# Mutating an antibody Fv against a bacterial DUF4440 protein

The target was a bacterial DUF4440 domain-containing protein: MEPELILEPGLASLLDELRTLEDLYHAAFPDATLADFDRLVAPGFWETGATGRRYSRVFARQVLAQRPGRPDPGTWQTDQHHLQRVSEDVWLLTYRLRQPGRVTRRMTLWRREAGRWQAVYHQGTVVAG

The starting Fv, with heavy (HC) and light (LC) chains each numbered sequentially: VH: QVQLQESGPGLVKPSQTLSLTCSFSGFPFNSLLLFIGWIRQPSGKGLEWLAYINKNNYTFYNPSLKSRLTISKDTSKNQVSLKITSVTAADTAVYFCARLHIEIIQYWGQGTLVTVSS VL: DIQMTQSTSSLSASVGDRVTITCRASQRIDKELAWYQQKPGKAVKLLIYYADKLESGVPSRFSGSGSGTDYTLTISSLQQEDFATYFCQQASISASTFGQGTKLEIK

Predicted structure:
Amino acid sequence: MEPELILEPGLASLLDELRTLEDLYHAAFPDATLADFDRLVAPGFWETGATGRRYSRVFARQVLAQRPGRPDPGTWQTDQHHLQRVSEDVWLLTYRLRQPGRVTRRMTLWRREAGRWQAVYHQGTVVAG
Amino acid sequence: QVQLQESGPGLVKPSQTLSLTCSFSGFPFNSLLLFIGWIRQPSGKGLEWLAYINKNNYTFYNPSLKSRLTISKDTSKNQVSLKITSVTAADTAVYFCARLHIEIIQYWGQGTLVTVSS
Amino acid sequence: DIQMTQSTSSLSASVGDRVTITCRASQRIDKELAWYQQKPGKAVKLLIYYADKLESGVPSRFSGSGSGTDYTLTISSLQQEDFATYFCQQASISASTFGQGTKLEIK
Repeated sequence: MEPELILEPGLASLLDELRTLEDLYHAAFPDATLADFDRLVAPGFWETGATGRRYSRVFARQVLAQRPGRPDPGTWQTDQHHLQRVSEDVWLLTYRLRQPGRVTRRMTLWRREAGRWQAVYHQGTVVAG
Repeated sequence: QVQLQESGPGLVKPSQTLSLTCSFSGFPFNSLLLFIGWIRQPSGKGLEWLAYINKNNYTFYNPSLKSRLTISKDTSKNQVSLKITSVTAADTAVYFCARLHIEIIQYWGQGTLVTVSS
Repeated sequence: DIQMTQSTSSLSASVGDRVTITCRASQRIDKELAWYQQKPGKAVKLLIYYADKLESGVPSRFSGSGSGTDYTLTISSLQQEDFATYFCQQASISASTFGQGTKLEIK
């Protein structure tokens, strides 16, 4: 039985905020600066790619520094967003990402510290057809 | 120093399109976390956000006005522009340019009055 | 949509007074709240962000507090230059909403 994920009343604004940060974090459009990355990505951040490979913060930052920089806005399509509180300042954002040739489910832990949101961990999982 | 300067027509007739331009200086517009946009204040009333845009054309529009709004930028001129179509007397307001860091409005322009009247 | 309510539209006070201005959100906003000062003919100024963080260059007599749905701006000893209209804002990149404003006037 698939879960029925209903957003709790009153979280729509926070969901929109974290969706926006998620898009900016991914540099879904590769024009992000390294300063943007450093502002949005916590020390100690790491991620698991959708096929199971693990990437450190240092590597993710290096990949951003080496990007060609041109966005492809038609390839980043998300839906099925859900947000749940894990603790007072930590929130779990989940969604489905559709890209040409593949669908993945994504999660990001967002932590608010001193009034600033930073990503702590990200994971993708391929949706098997 | 950060400067935001609004430029607008002053007077617009009903049903026409209102065009506003914000010329900015004193900062690089190179961060995805910086947005420039528009907020208005009708006479004797509260503030109402209209639209924001970043360097990558990531845009936000106030849903209540979205069908009438278009925000755009010209990076070579350090300008952000707003168009509001089919204006009525309800669109009479002081229009402010603003610069945001993520969701926080750090800087506001002085505002420009636009009156919609026949 | 979140509604921001400043229940007091006008408040009279004297120089030296301690002044508190309140703002209530229609639902929990988790300190995503800013305060602004508006004077006629002047650019609007940011005073407080994230409910209780003082913006650089803002006098220390200004402070913010609150959580959940209830937030306050406090001026500990009112100065002549502090007579203005004060707005709270639910600070959201996609749904920014403002309170109606509280005009602080000379008694």

All structures and binding outcomes described here were computed rather than measured.

## 1. HC F60H and LC Y50L

In the model, HC F60H with LC Y50L made the Fv much less sticky toward the target, so the starting design remained the baseline. HC F60 had rested against target T20, and LC Y50 against target G115. The mutant could not be placed reliably, leaving no new contacts to inspect. Either large aromatic side chain may have been needed.

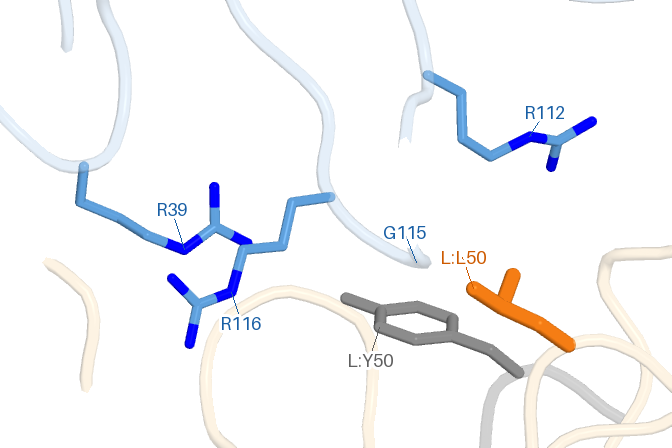
LC Y50L near target R39, R112, G115 and R116, with the old side chain gray, the new one orange and target residues blue. Only one of the repeated predictions is pictured each time, with dashes for its possible hydrogen bonds; the text follows the consensus of the predictions, so the two can differ.

## 2. HC H101F and LC I93Y

The predicted interface for HC H101F with LC I93Y was far worse than the baseline's. HC H101 had leaned on target R39, and LC I93 on target E17. No convincing pose emerged. Bulkier rings may have fitted poorly beside these charged residues, but neither mutation could be blamed individually.

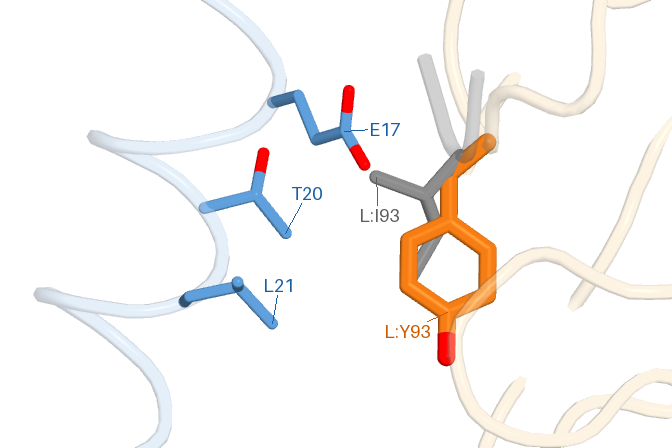
LC I93Y beside target E17, T20 and L21.

## 3. HC Y58R and LC E32K/A95S

Modelling indicated that HC Y58R with LC E32K/A95S strengthened the interface, and this mutant became the baseline. HC Y58 had hydrogen-bonded to target D23; arginine formed a salt bridge there and a hydrogen bond to target T20, despite lying near target R19. LC E32 had only grazed target E17, whereas lysine paired with it, though close to target R112. LC residue 95 made no stable contact either way.

The pose shifted, bringing HC F35 onto target T20 and HC F60 onto target D16. Matching positive charges to an acidic helix plausibly helped, although no mutation was tested alone.

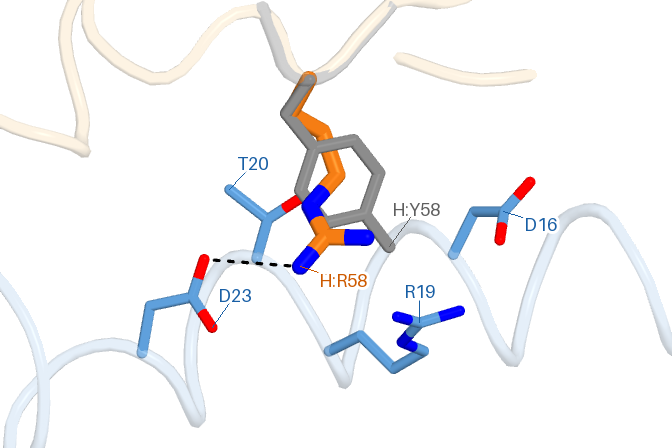
HC Y58R among target D16, R19, T20 and D23.

## 4. HC F35Y/R58W

For predicted binding, HC F35Y/R58W was very harmful. Both original side chains had touched target T20, and HC R58 had also paired with target D23. The mutant had no trustworthy pose. Tryptophan could not supply that salt bridge, and its bulk, together with the added tyrosine hydroxyl, may have crowded the helix.

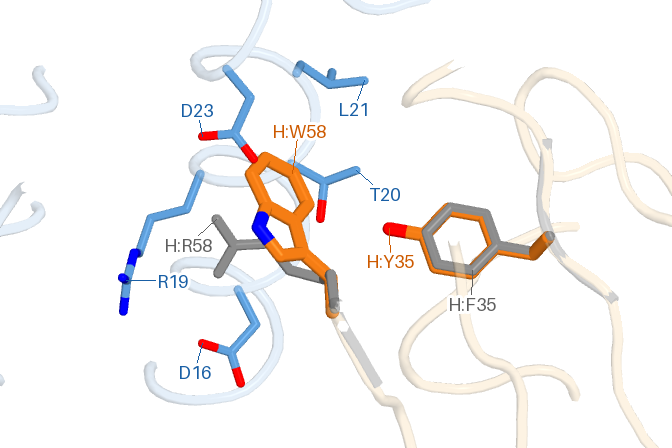
HC F35Y/R58W with target D16, R19, T20, L21 and D23.

## 5. HC I36L/H101D

The computed effect of HC I36L/H101D on binding was favorable, and both mutations were carried forward. In CDR-H3, HC H101 no longer had a stable contact in the baseline, while aspartate formed a salt bridge with target R39. HC residue 36 stayed out of the interface.

The Fv shifted, restoring the packing of HC L33 on target R39 and a backbone hydrogen bond from HC L32 to target D36. The new charge pair was the obvious explanation, but an indirect contribution from HC I36L remained possible.

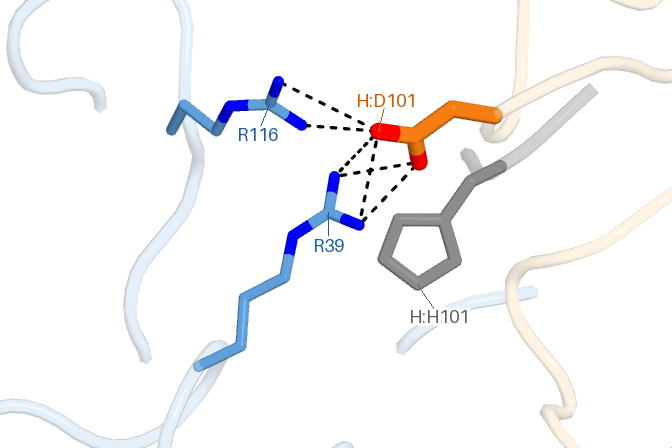
HC H101D near target R39 and R116.

## 6. HC D101K and LC S94D

HC D101K with LC S94D was predicted to leave the Fv far less sticky than the baseline. HC D101 had paired with target R39, and LC S94 had hydrogen-bonded to target D16. Although the mutant's pose was uncertain, each mutation gave its residue the same charge as its former partner, making repulsion a reasonable guess at both sites.

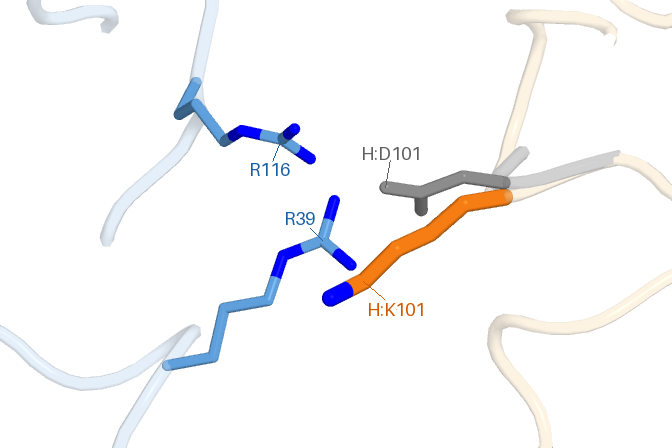
HC D101K with target R39 and R116.

## 7. HC L32E/F60R/D101A

With HC L32E/F60R/D101A, the modelled interface fell far below the baseline's. HC L32 had nestled against target A28, D31 and A32, HC F60 had brushed target D16 and T20, and HC D101 had paired with target R39. No dependable pose was found. Putting a carboxylate near target D31 and D36 looked unfavorable, but the lost ring or salt bridge could also have contributed.

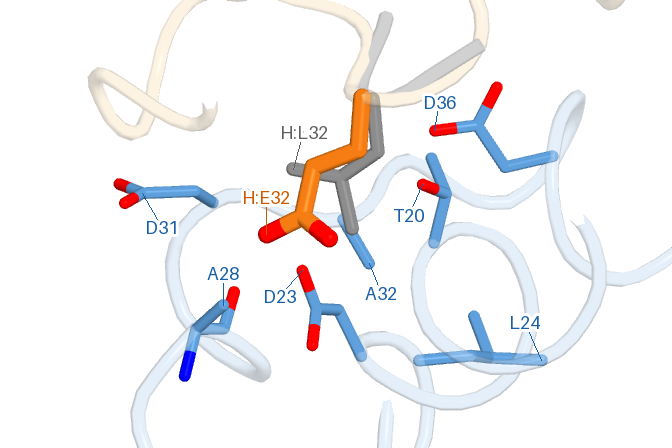
HC L32E near target L24, A28, D31, A32 and D36.

## 8. HC R58Y and LC Y49R

According to the model, HC R58Y with LC Y49R left the interface about as strong as before, and the baseline was retained. Tyrosine replaced the salt bridge to target D23 with a hydrogen bond and packed against target D23 and L24. LC residue 49, in the framework, made no lasting contact in either form. This suggested that a positive charge at HC 58 was dispensable here, and cautioned against crediting it for the gain in mutant 3.

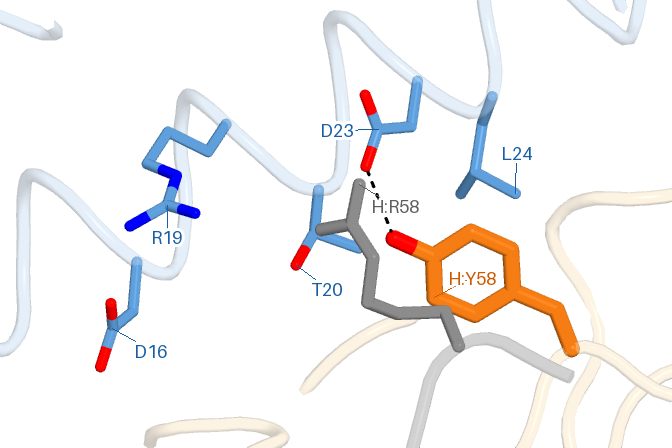
HC R58Y among target D16, R19, T20, D23 and L24.

## 9. HC I104K and LC A91P

For modelled binding, HC I104K with LC A91P was beneficial, giving a new baseline. Direct contacts hardly explained why: neither original residue had engaged the target, the lysine still did not, and the proline only skimmed target E17.

Elsewhere, HC L32 settled against target L21, L24 and D36, and HC E103 no longer sat close to the like charge of target E17. The salt bridge from HC D101 to target R39 was lost. Proline restricts the backbone and might have stiffened CDR-L3, but either mutation could have driven the rearrangement.

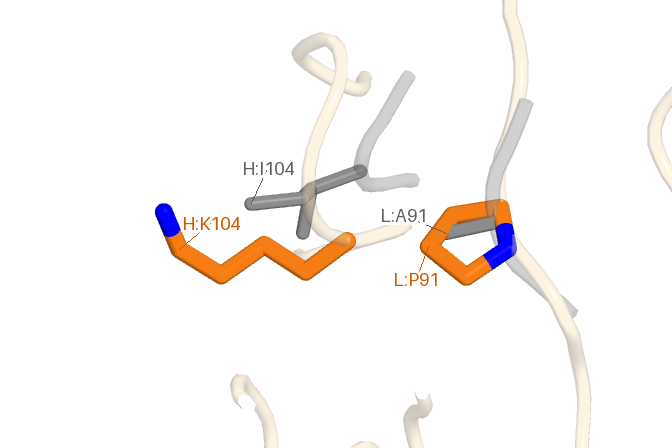
LC A91P and HC I104K, with no target residue near enough to be drawn.

## 10. HC S31N/I102N and LC Y50V

The expected effect of HC S31N/I102N with LC Y50V on binding was strongly detrimental. HC N31 kept the serine's hydrogen bond to target D36, but polar HC N102 lost the isoleucine's packing on target E17 and W117. LC Y50 had covered target R112, A114 and G115 and hydrogen-bonded to the A114 backbone; valine scarcely reached that loop. The pose shifted, and lost packing seemed the likeliest cost.

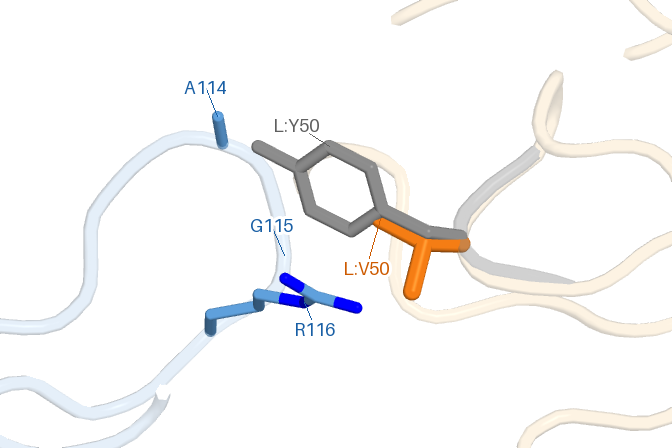
LC Y50V beside target A114, G115 and R116.

## 11. HC F60Q and LC Y50Q

HC F60Q with LC Y50Q rendered the Fv much less sticky in the prediction. HC Q60 only grazed target D16, where phenylalanine had packed, and LC Q50 lay against target R116 instead of keeping the tyrosine's contacts. New salt bridges appeared elsewhere, including from HC E103 to target R39 and R116, but apparently could not compensate for exchanging two flat rings for flexible amides.

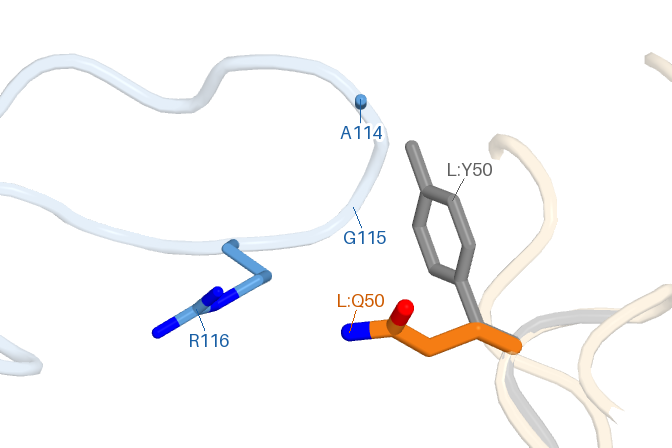
LC Y50Q beside target A114, G115 and R116.

## 12. HC S31N and LC K32H

The computed interface for HC S31N with LC K32H was much poorer than the baseline's. This time asparagine lost the serine's hydrogen bond to target D36. Histidine, shorter than lysine and mostly neutral, gave up the salt bridge to target E17 and rested on target S13. As the pose shifted, HC L32 also left target L24 and L40, so the damage may have involved both chains.

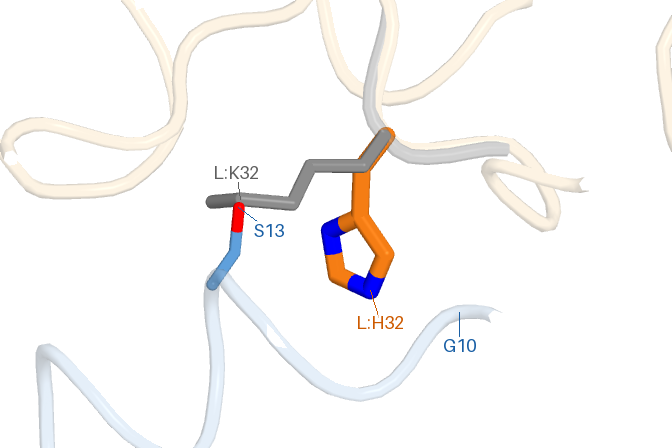
LC K32H near target G10 and S13.

## 13. HC T59K/F60I

The model had HC T59K/F60I greatly weakening the interface. HC residue 59 made no stable contact before or after, while isoleucine lost the phenylalanine's packing on target D16. HC L32 also came away from target L21, D36 and L40. The missing ring was the more direct suspect, though the lysine might have disturbed CDR-H2.

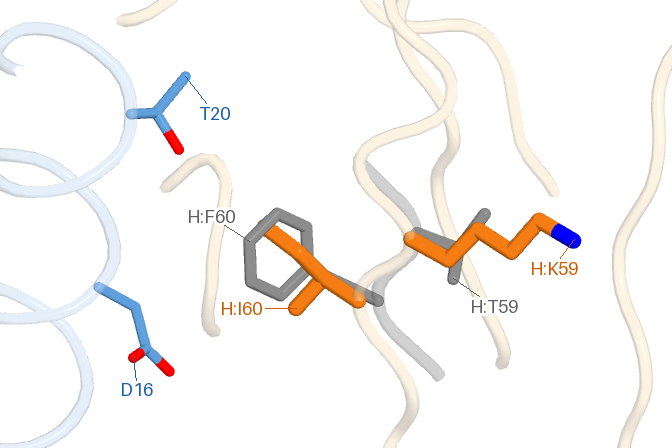
HC T59K/F60I with target D16 and T20.

## 14. HC F60S/I102L

HC F60S/I102L did considerable harm to predicted binding. Serine did not maintain the ring's contact with target D16, and leucine kept target E17 but traded target W117 for L21. Next door, HC E103 lost its salt bridge to target R112. Even a change in branching may have unsettled CDR-H3, although losing HC F60 could have been enough.

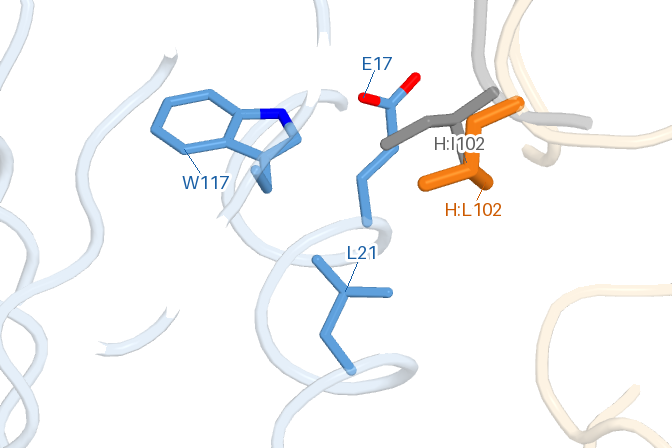
HC I102L among target E17, L21 and W117.

## 15. HC R58Y/Q106L and LC S95A

The predicted effect of HC R58Y/Q106L with LC S95A on binding was severely detrimental. Tyrosine lay against target L24 and A27, with nothing replacing the arginine's bond to target D23. LC A95 lost the hydrogen bond that serine by then made to target S13, and HC residue 106 stayed clear of the target.

The pose shifted, and HC L32 left target L21, L24 and L40. Since HC R58Y had been tolerated in mutant 8, its companions or the changed baseline probably mattered.

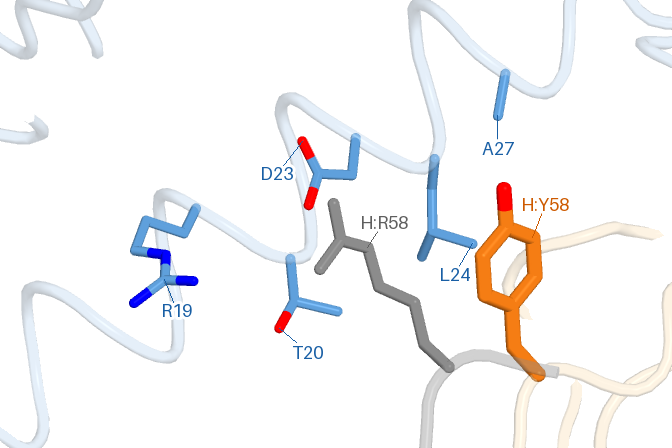
HC R58Y with target R19, T20, D23, L24 and A27.

## The final design

Mutant 9 was the best overall, with a confidently modelled interface and far better predicted binding than the start. It carried HC I36L/Y58R/H101D/I104K and LC E32K/A91P/A95S.

Its sequence was: VH: QVQLQESGPGLVKPSQTLSLTCSFSGFPFNSLLLFLGWIRQPSGKGLEWLAYINKNNRTFYNPSLKSRLTISKDTSKNQVSLKITSVTAADTAVYFCARLDIEKIQYWGQGTLVTVSS VL: DIQMTQSTSSLSASVGDRVTITCRASQRIDKKLAWYQQKPGKAVKLLIYYADKLESGVPSRFSGSGSGTDYTLTISSLQQEDFATYFCQQPSISSSTFGQGTKLEIK

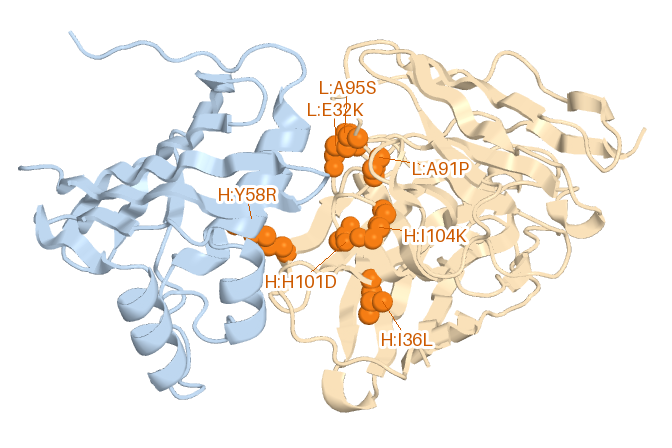
The final complex, with the target pale blue, the Fv pale orange and side chains that differ from the start as orange spheres.

## What the predictions favored

Along the target's acidic helix, the predictions favored complementary charges and hydrogen-bond donors: LC K32 at target E17, LC S94 at target D16 and LC S95 at target S13. Target D23 was served by HC R58 or, in one background, by tyrosine. On the basic side, HC E103 paired with target R112 and LC D30 with target R85, though neither was varied.

For packing, they favored aliphatic side chains at HC L32, against target L21, L24 and L40, and HC I102, against target W117. The favored aromatics were HC F60 on target D16 and LC Y50 across target R112, A114 and G115. Every mutant that replaced one of these four fared far worse, although always with other mutations present.

The predictions argued against shrinking those residues or making them polar, adding bulk near target E17 and T20, and placing like charges opposite target D16 or R39. Extra salt bridges did not rescue mutants that had lost this packing.